User: My target is the IIA component of a PTS sugar transporter from Lactobacillus: MFSLFKKKEKTNIVAPVSGKLIELERVKDPVFAKKMMGDGFAIVPNIQNQTFDVYAPTDAEIVSLPSTKHAVGLRNKEGQEILIHIGIDTVDLKGNGFTSYVNQGDYVHQGEKLISVDDSALKQNKLDDTVMVILVKGYANDLLINYGNKVDQDTNLIE

The starting design is a 65-residue minibinder: MVKIANLTPEEEKLLYKYFKEFLGFFSLIYWVEKHGKEKKPEDFTEEEIKELFRLFKEERAKQQQ

Here is the predicted structure of the unmutated complex.
Amino acid sequence: MFSLFKKKEKTNIVAPVSGKLIELERVKDPVFAKKMMGDGFAIVPNIQNQTFDVYAPTDAEIVSLPSTKHAVGLRNKEGQEILIHIGIDTVDLKGNGFTSYVNQGDYVHQGEKLISVDDSALKQNKLDDTVMVILVKGYANDLLINYGNKVDQDTNLIE
Amino acid sequence: MVKIANLTPEEEKLLYKYFKEFLGFFSLIYWVEKHGKEKKPEDFTEEEIKELFRLFKEERAKQQQ
């Protein structure tokens, strides 16, 4: 039986959370703000002091999921690599406030739920909840992104 | 965007801290491409981590040119 059910990988990048889309330079951590690990964007979540979910921005394999679950590394079939980092210094929560719905090695589709975040735990520890998407490898420089507006989860941000 | 070649010692130290935090991700990128095998993050020596970090910085510097 010949199967032609191969589905083309989605390579555009959508917002992984709903919130205010801001320039990476406005993040209050110099490694992200100065783009030391790559270009990207950040979103200040709409939901505050409650649980919010982080969704896959593109079709990709989960190639890294720290035990603390505050970040996830993605790699697509073309070798493009993305790091999603949830908050600043959130590794210090040692997994508190983070629930994963995926495992390292899983293949995920754009819009699939990855991690739930208990924002009240971040707030109790006075941590920034800004979600960063870092384009680590395989993306062009000079990406055109329309910052400053609120976006919904799944809003297309990068073609 | 800061040029990797121009990092202050404090900036480089902070970048190295993040690099180690995500060593599982970065080891996949650089170690497997070079050696053809995976290595668990906990099995890297500090010298191997420093070498991986040097390779990461070289790649970032090339991307900035």

How does it sit on the target?

Advisor: The binder's first helix lays Y18, F22 and F25 across the target, with F25 against the strands carrying target V63, G73, E81 and V136. The binder's opening loop, along with F56 and R60 on its second helix, gathers around target K34 to G38. All structures and outcomes here come from computational predictions of the interface, not from measurements.

User: Taking that as the baseline, what does Y18->R do?

Advisor: Predicted binding is about the same, so the baseline stays. Arginine trades a hydrogen bond to target D29 for salt bridges with D29 and D89, still touching V31 and F32. The cost of stripping water from those charges may offset the gain.

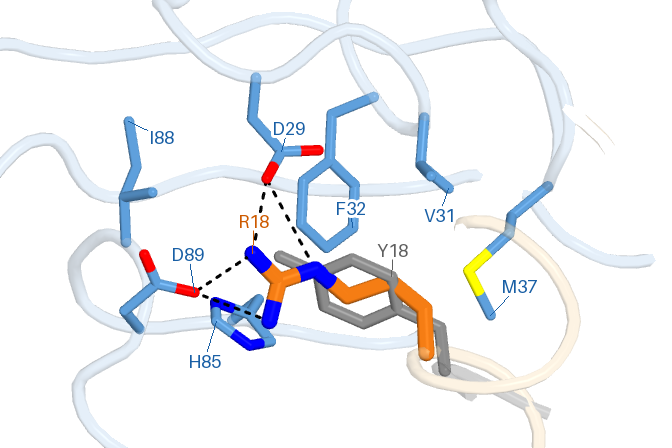
Y18->R near target D29 and D89, with the old side chain gray, the new one orange and target residues blue. Throughout, dashed lines are the polar contacts of just the one model drawn; the description keeps to bonds found in a majority of the models.

User: What about I4->L/Y18->F?

Advisor: This mutant is predicted to bind more weakly. Binder L4 still touches target M36. F18 reaches target M37, L83 and H85 but cannot hydrogen-bond to D29, and binder R60 loses its bonds to the target backbone. The polar losses may outweigh the added packing.

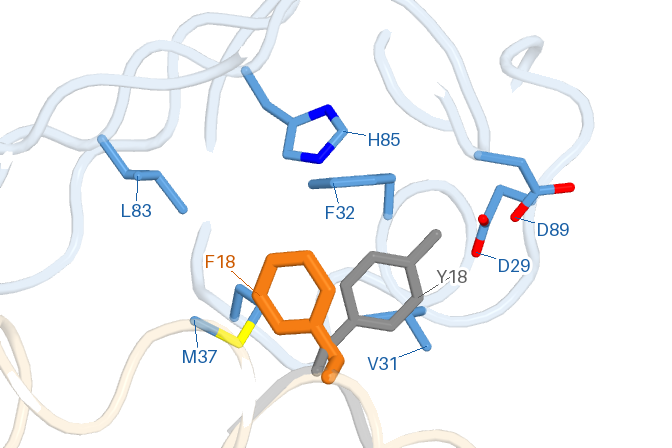
Y18->F among target D29, V31, F32 and H85.

User: And M1->Q/F56->W?

Advisor: Weaker binding is predicted. Both positions keep their target partners, K35 and M37 respectively. Elsewhere, binder L15, L28 and Q63 lose contacts while K17 and Y18 gain some, leaving no clear cause.

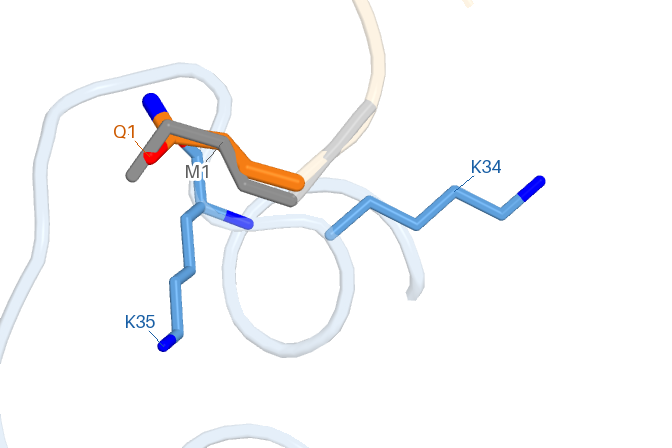
M1->Q beside target K34 and K35.

User: How does V2->D/F26->L fare?

Advisor: It is predicted to bind much more weakly. Binder L26 still meets target M37, but D2 gives up valine's backbone hydrogen bond with target K34 and its contact with M36. A loosened opening loop is plausible, though neither edit is tested alone.

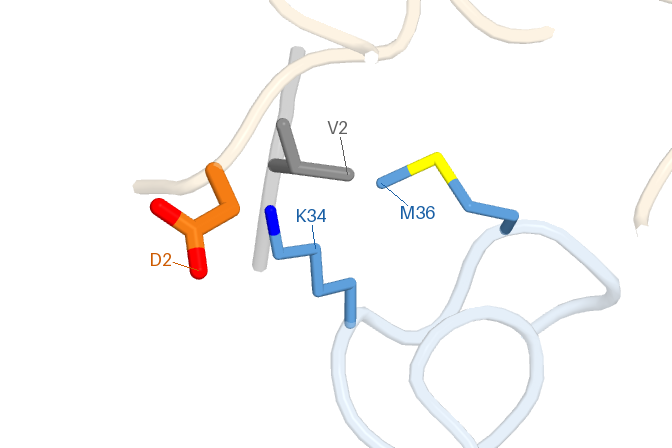
V2->D beside target K34 and M36.

User: What happens with L15->Y/F25->Y?

Advisor: Predicted binding falls sharply. Binder Y15 adds a hydrogen bond to the backbone of target M36, but Y25 loses target G73, E81 and V136, keeping only V63 and S64. The site may lack room for the extra hydroxyl, although the bulkier Y15 could also contribute.

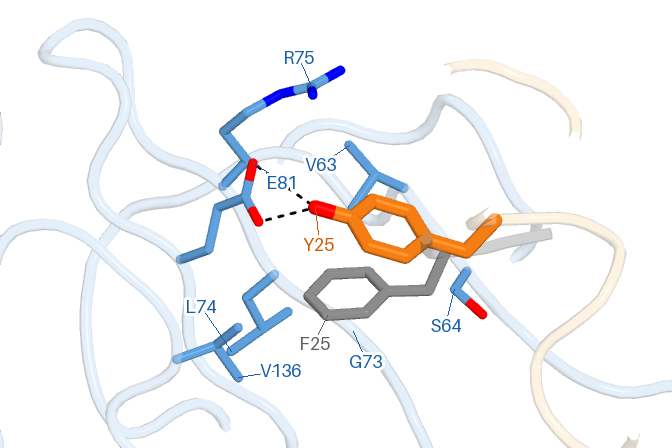
F25->Y near target V63, S64, G73 and E81.

User: And M1->I/I4->R?

Advisor: The mutant is predicted to bind more weakly. The old side chains rest on target K35 and M36, whereas neither replacement finds a stable partner. Binder V2 also loses its backbone bond to target K34, again suggesting that the loop's grip matters.

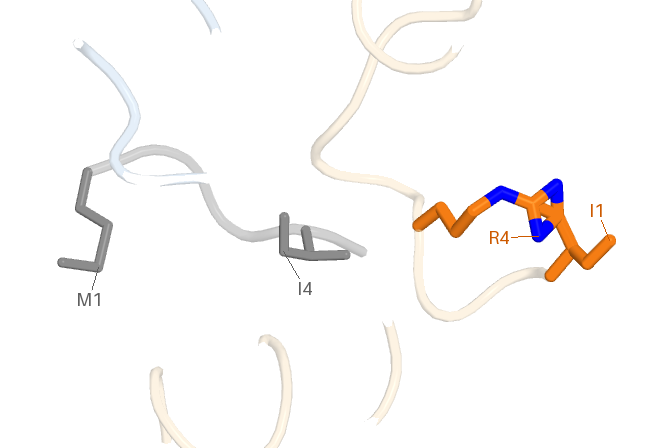
M1->I/I4->R, with the old binder overlaid on the new pose and no target residue near enough to draw.

User: What about F56->R/R60->E?

Advisor: Much weaker binding is predicted. The binder cannot be placed reliably, so its new contacts are unknown. The edits remove a ring lying on target M37 and an arginine bonded to the backbone of target K35 and M36. Glutamate cannot donate those hydrogen bonds, which may be part of the reason.

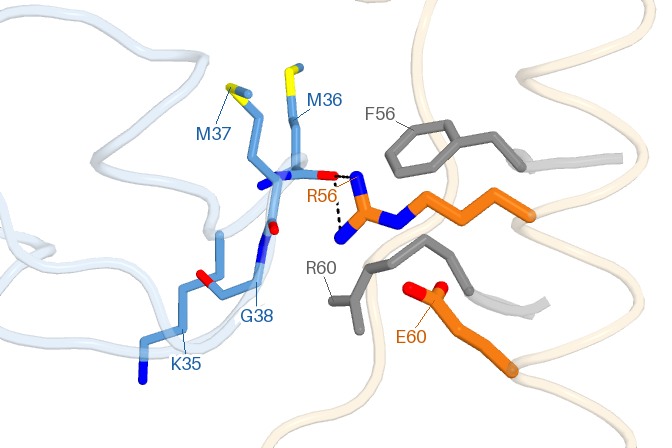
F56->R/R60->E with target K35, M36, M37 and G38.

User: What does L15->M/L28->R do?

Advisor: It leaves predicted binding essentially unchanged. Binder M15 keeps target M36 but loses M37. R28 still touches target V63 and adds a salt bridge with E61, but sits near the positive R75, so attraction and repulsion may cancel.

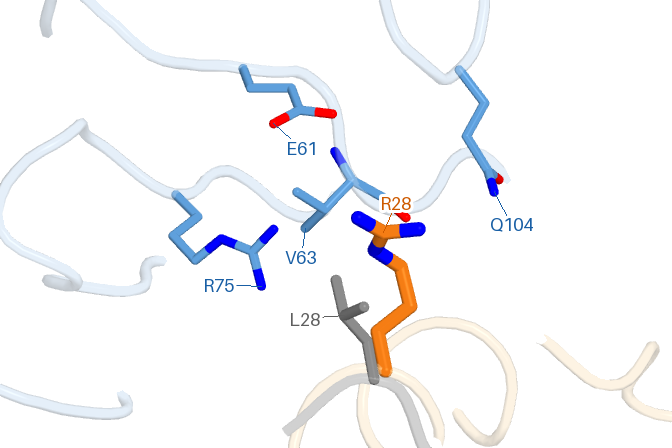
L28->R near target E61, V63 and R75.

User: And V2->W/R60->Y?

Advisor: This one is predicted to bind far more weakly. Binder W2 lacks the backbone bond to target K34, and Y60 bonds to the backbone of target K35 but no longer M36. Binder M1 and I4 also lose their contacts, suggesting a poorer fit around this whole stretch.

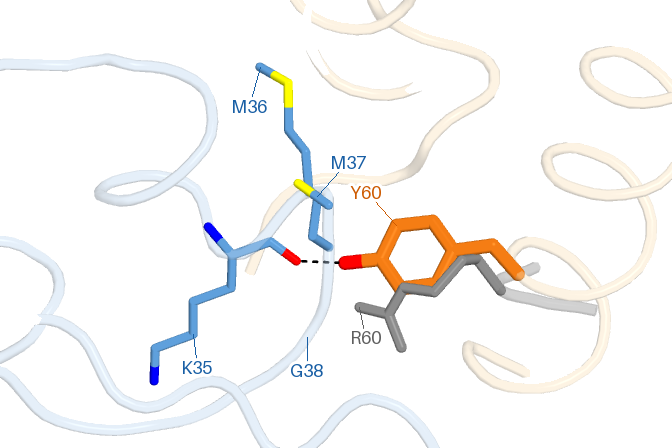
R60->Y beside target K35, M36, M37 and G38.

User: How about F22->Y alone?

Advisor: The prediction is weaker binding. The hydroxyl adds hydrogen bonds to target H70 and H85, but the ring leaves target P66, and binder L15 comes off target M37. The new bonds apparently do not repay the cost of accommodating the hydroxyl.

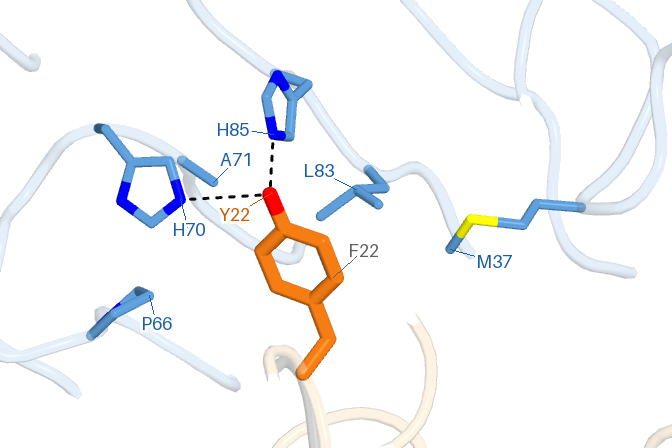
F22->Y among target P66, H70, L83 and H85.

User: What comes of E21->K/I29->T?

Advisor: It is predicted to bind more weakly. Binder T29 keeps contact with target E81 and adds a hydrogen bond to it, but K21 loses glutamate's hydrogen bond to target H70 and its contact with V91. That loss is the likelier cause.

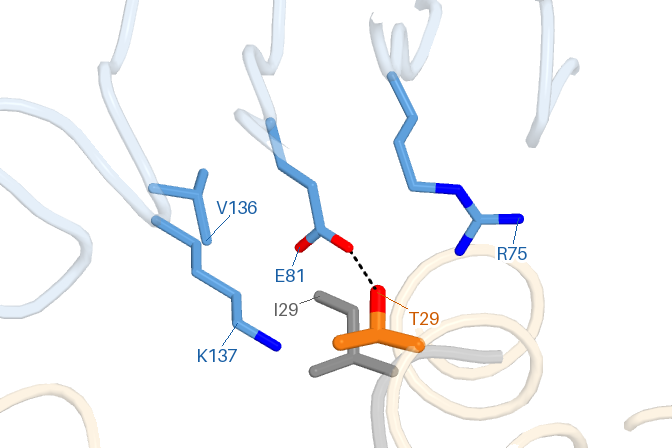
I29->T near target E81 and K137.

User: And M1->E/L28->E?

Advisor: This mutant is predicted to bind more tightly and becomes the baseline. Binder E1 touches target K35 as methionine does, while E28 exchanges contact with target V63 for a salt bridge with R75. Both put negative charge near positive target residues, so either may help.

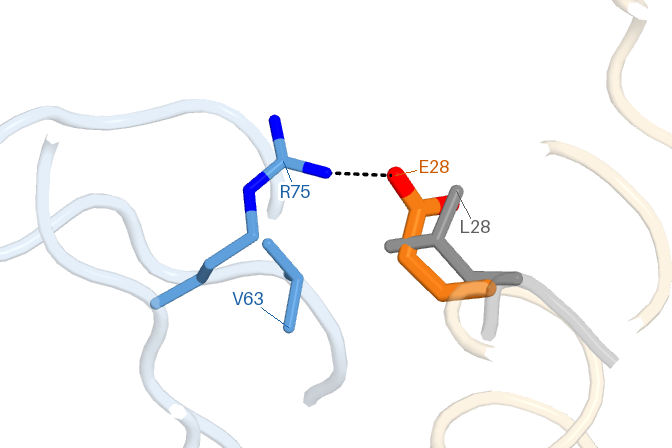
L28->E beside target V63 and R75.

User: What does F25->L/Q63->R do?

Advisor: Much weaker binding is expected. Binder F25 spans target V63, S64, G73, E81, I82, L83 and V136, whereas leucine reaches only E81 and V136. On the second helix, R63 loses glutamine's hydrogen bonds with target V136 and N141. Both losses could matter.

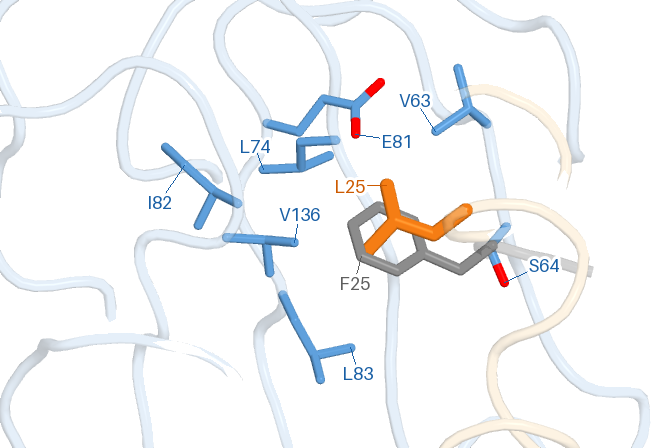
F25->L among target V63, E81, L83 and V136.

User: And F25->H?

Advisor: The histidine mutant is predicted to bind more weakly. It hydrogen-bonds to target E81 but loses the hydrophobic V63, I82, L83 and V136. This lone edit suggests that the site prefers a larger, nonpolar ring.

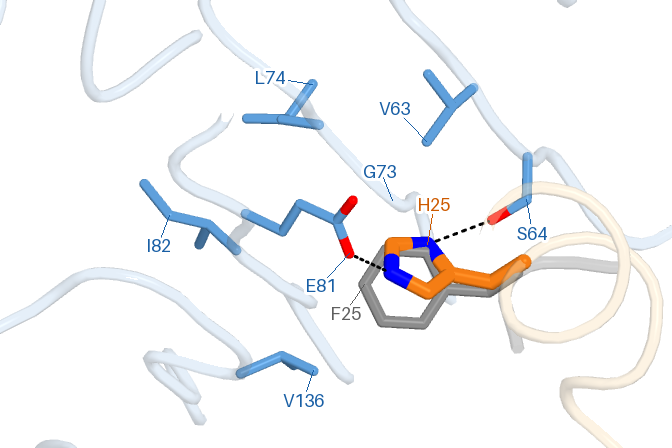
F25->H near target S64, G73 and E81.

User: What about F25->L/E28->F?

Advisor: Predicted binding weakens. Binder L25 touches only target G73, and F28 leans on target R75 without the salt bridge. Leucine again seems to underfill the site, although the lost charge may contribute.

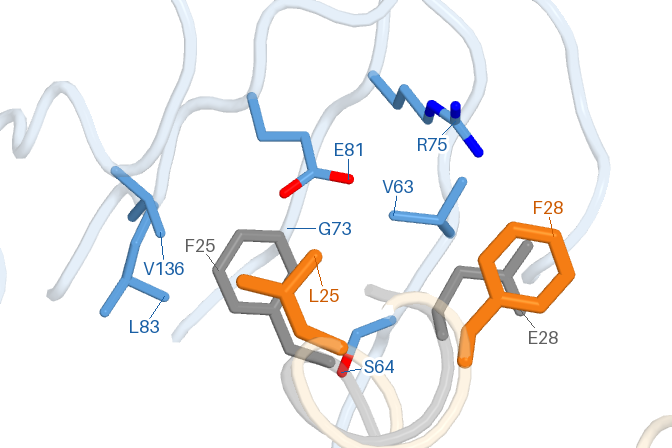
F25->L/E28->F near target V63, G73 and R75.

User: How does F22->N/E38->P fare?

Advisor: It is predicted to bind more tightly, and both edits join the baseline. Binder N22 keeps target L83 but loses A71 and H85, while loop position 38 has no lasting target contact before or after. Elsewhere, binder L15 regains target M37, and K17 forms a salt bridge with target D89. Proline might stiffen the loop, but the edited residues' contacts do not explain the gain.

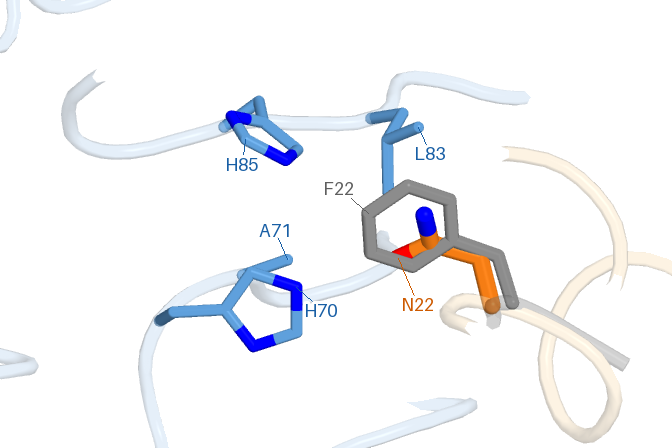
F22->N near target A71, L83 and H85.

User: What does Y18->R do on this baseline?

Advisor: Tighter binding is predicted, so it is carried forward. Arginine again replaces the hydrogen bond to target D29 with salt bridges to D29 and D89. Binder E21 gains a backbone hydrogen bond with target H70, while E28 loses its salt bridge to target R75. The same edit is neutral in the starting design, so context matters. Perhaps the smaller N22, a helical turn away, lets the helix settle differently.

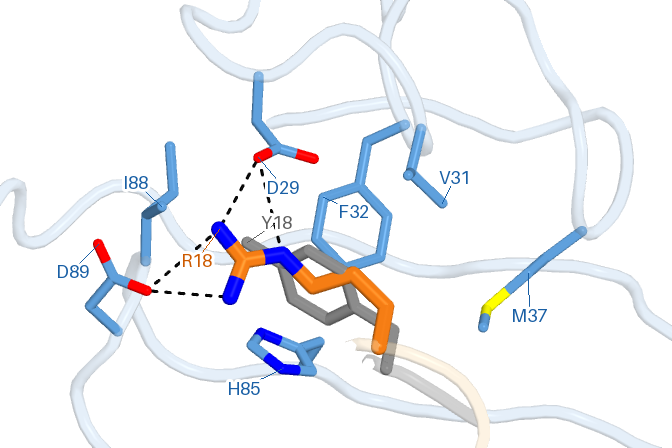
Y18->R among target D29, V31, F32 and D89.

User: And E11->P/F25->R?

Advisor: This mutant is predicted to bind more weakly. Binder P11 loses the salt bridge to target K34, only grazes M36, and may distort its own helix. R25 gains a salt bridge with target E81 and bonds to the backbone of L74 and I82, but leaves V63 and V136 and approaches the like-charged R75. Either edit could be responsible.

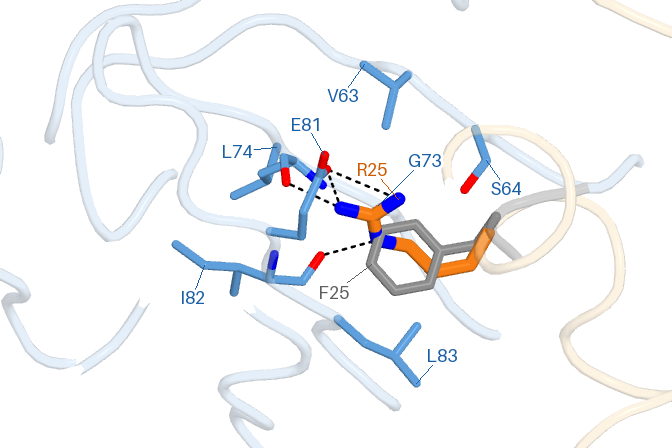
F25->R near target L74, E81 and I82.

User: Which design is best overall?

Advisor: The one carrying M1->E/Y18->R/F22->N/L28->E/E38->P is predicted to bind much more tightly than the start, with a confidently modelled interface: EVKIANLTPEEEKLLYKRFKENLGFFSEIYWVEKHGKPKKPEDFTEEEIKELFRLFKEERAKQQQ

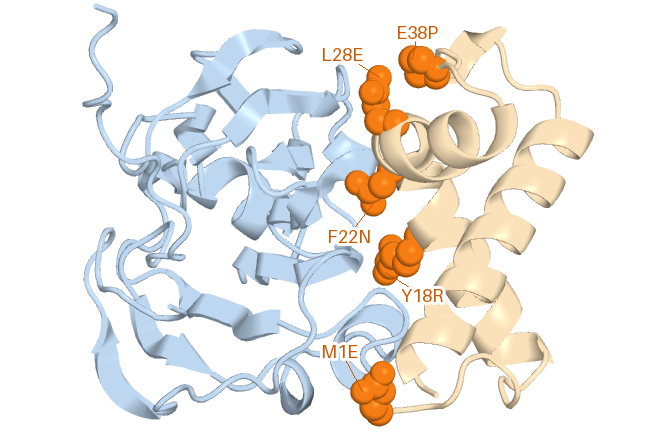
The final complex, with the target pale blue, the binder pale orange and side chains that differ from the start as orange spheres.

User: What does this target want from a binder?

Advisor: The predictions favor phenylalanine at binder position 25, against the target's strands. Every mutant replacing it fares worse, though only histidine is tested alone. Around target K34 to M37, they favor keeping the backbone hydrogen bonds made by binder V2 and R60, the salt bridge from E11, and hydrophobic side chains at 4, 15, 26 and 56.

They also favor complementary charge: binder R18 between target D29 and D89, once the other retained edits are present, and glutamates at 1 and 28 near target K35 and R75. Binder E21 is best kept beside target H70, while position 22 needs no ring, at least when asparagine comes with P38.

The predictions argue against loosening the binder's opening loop, replacing its R60, or trading close nonpolar packing at position 25 for extra polar contacts.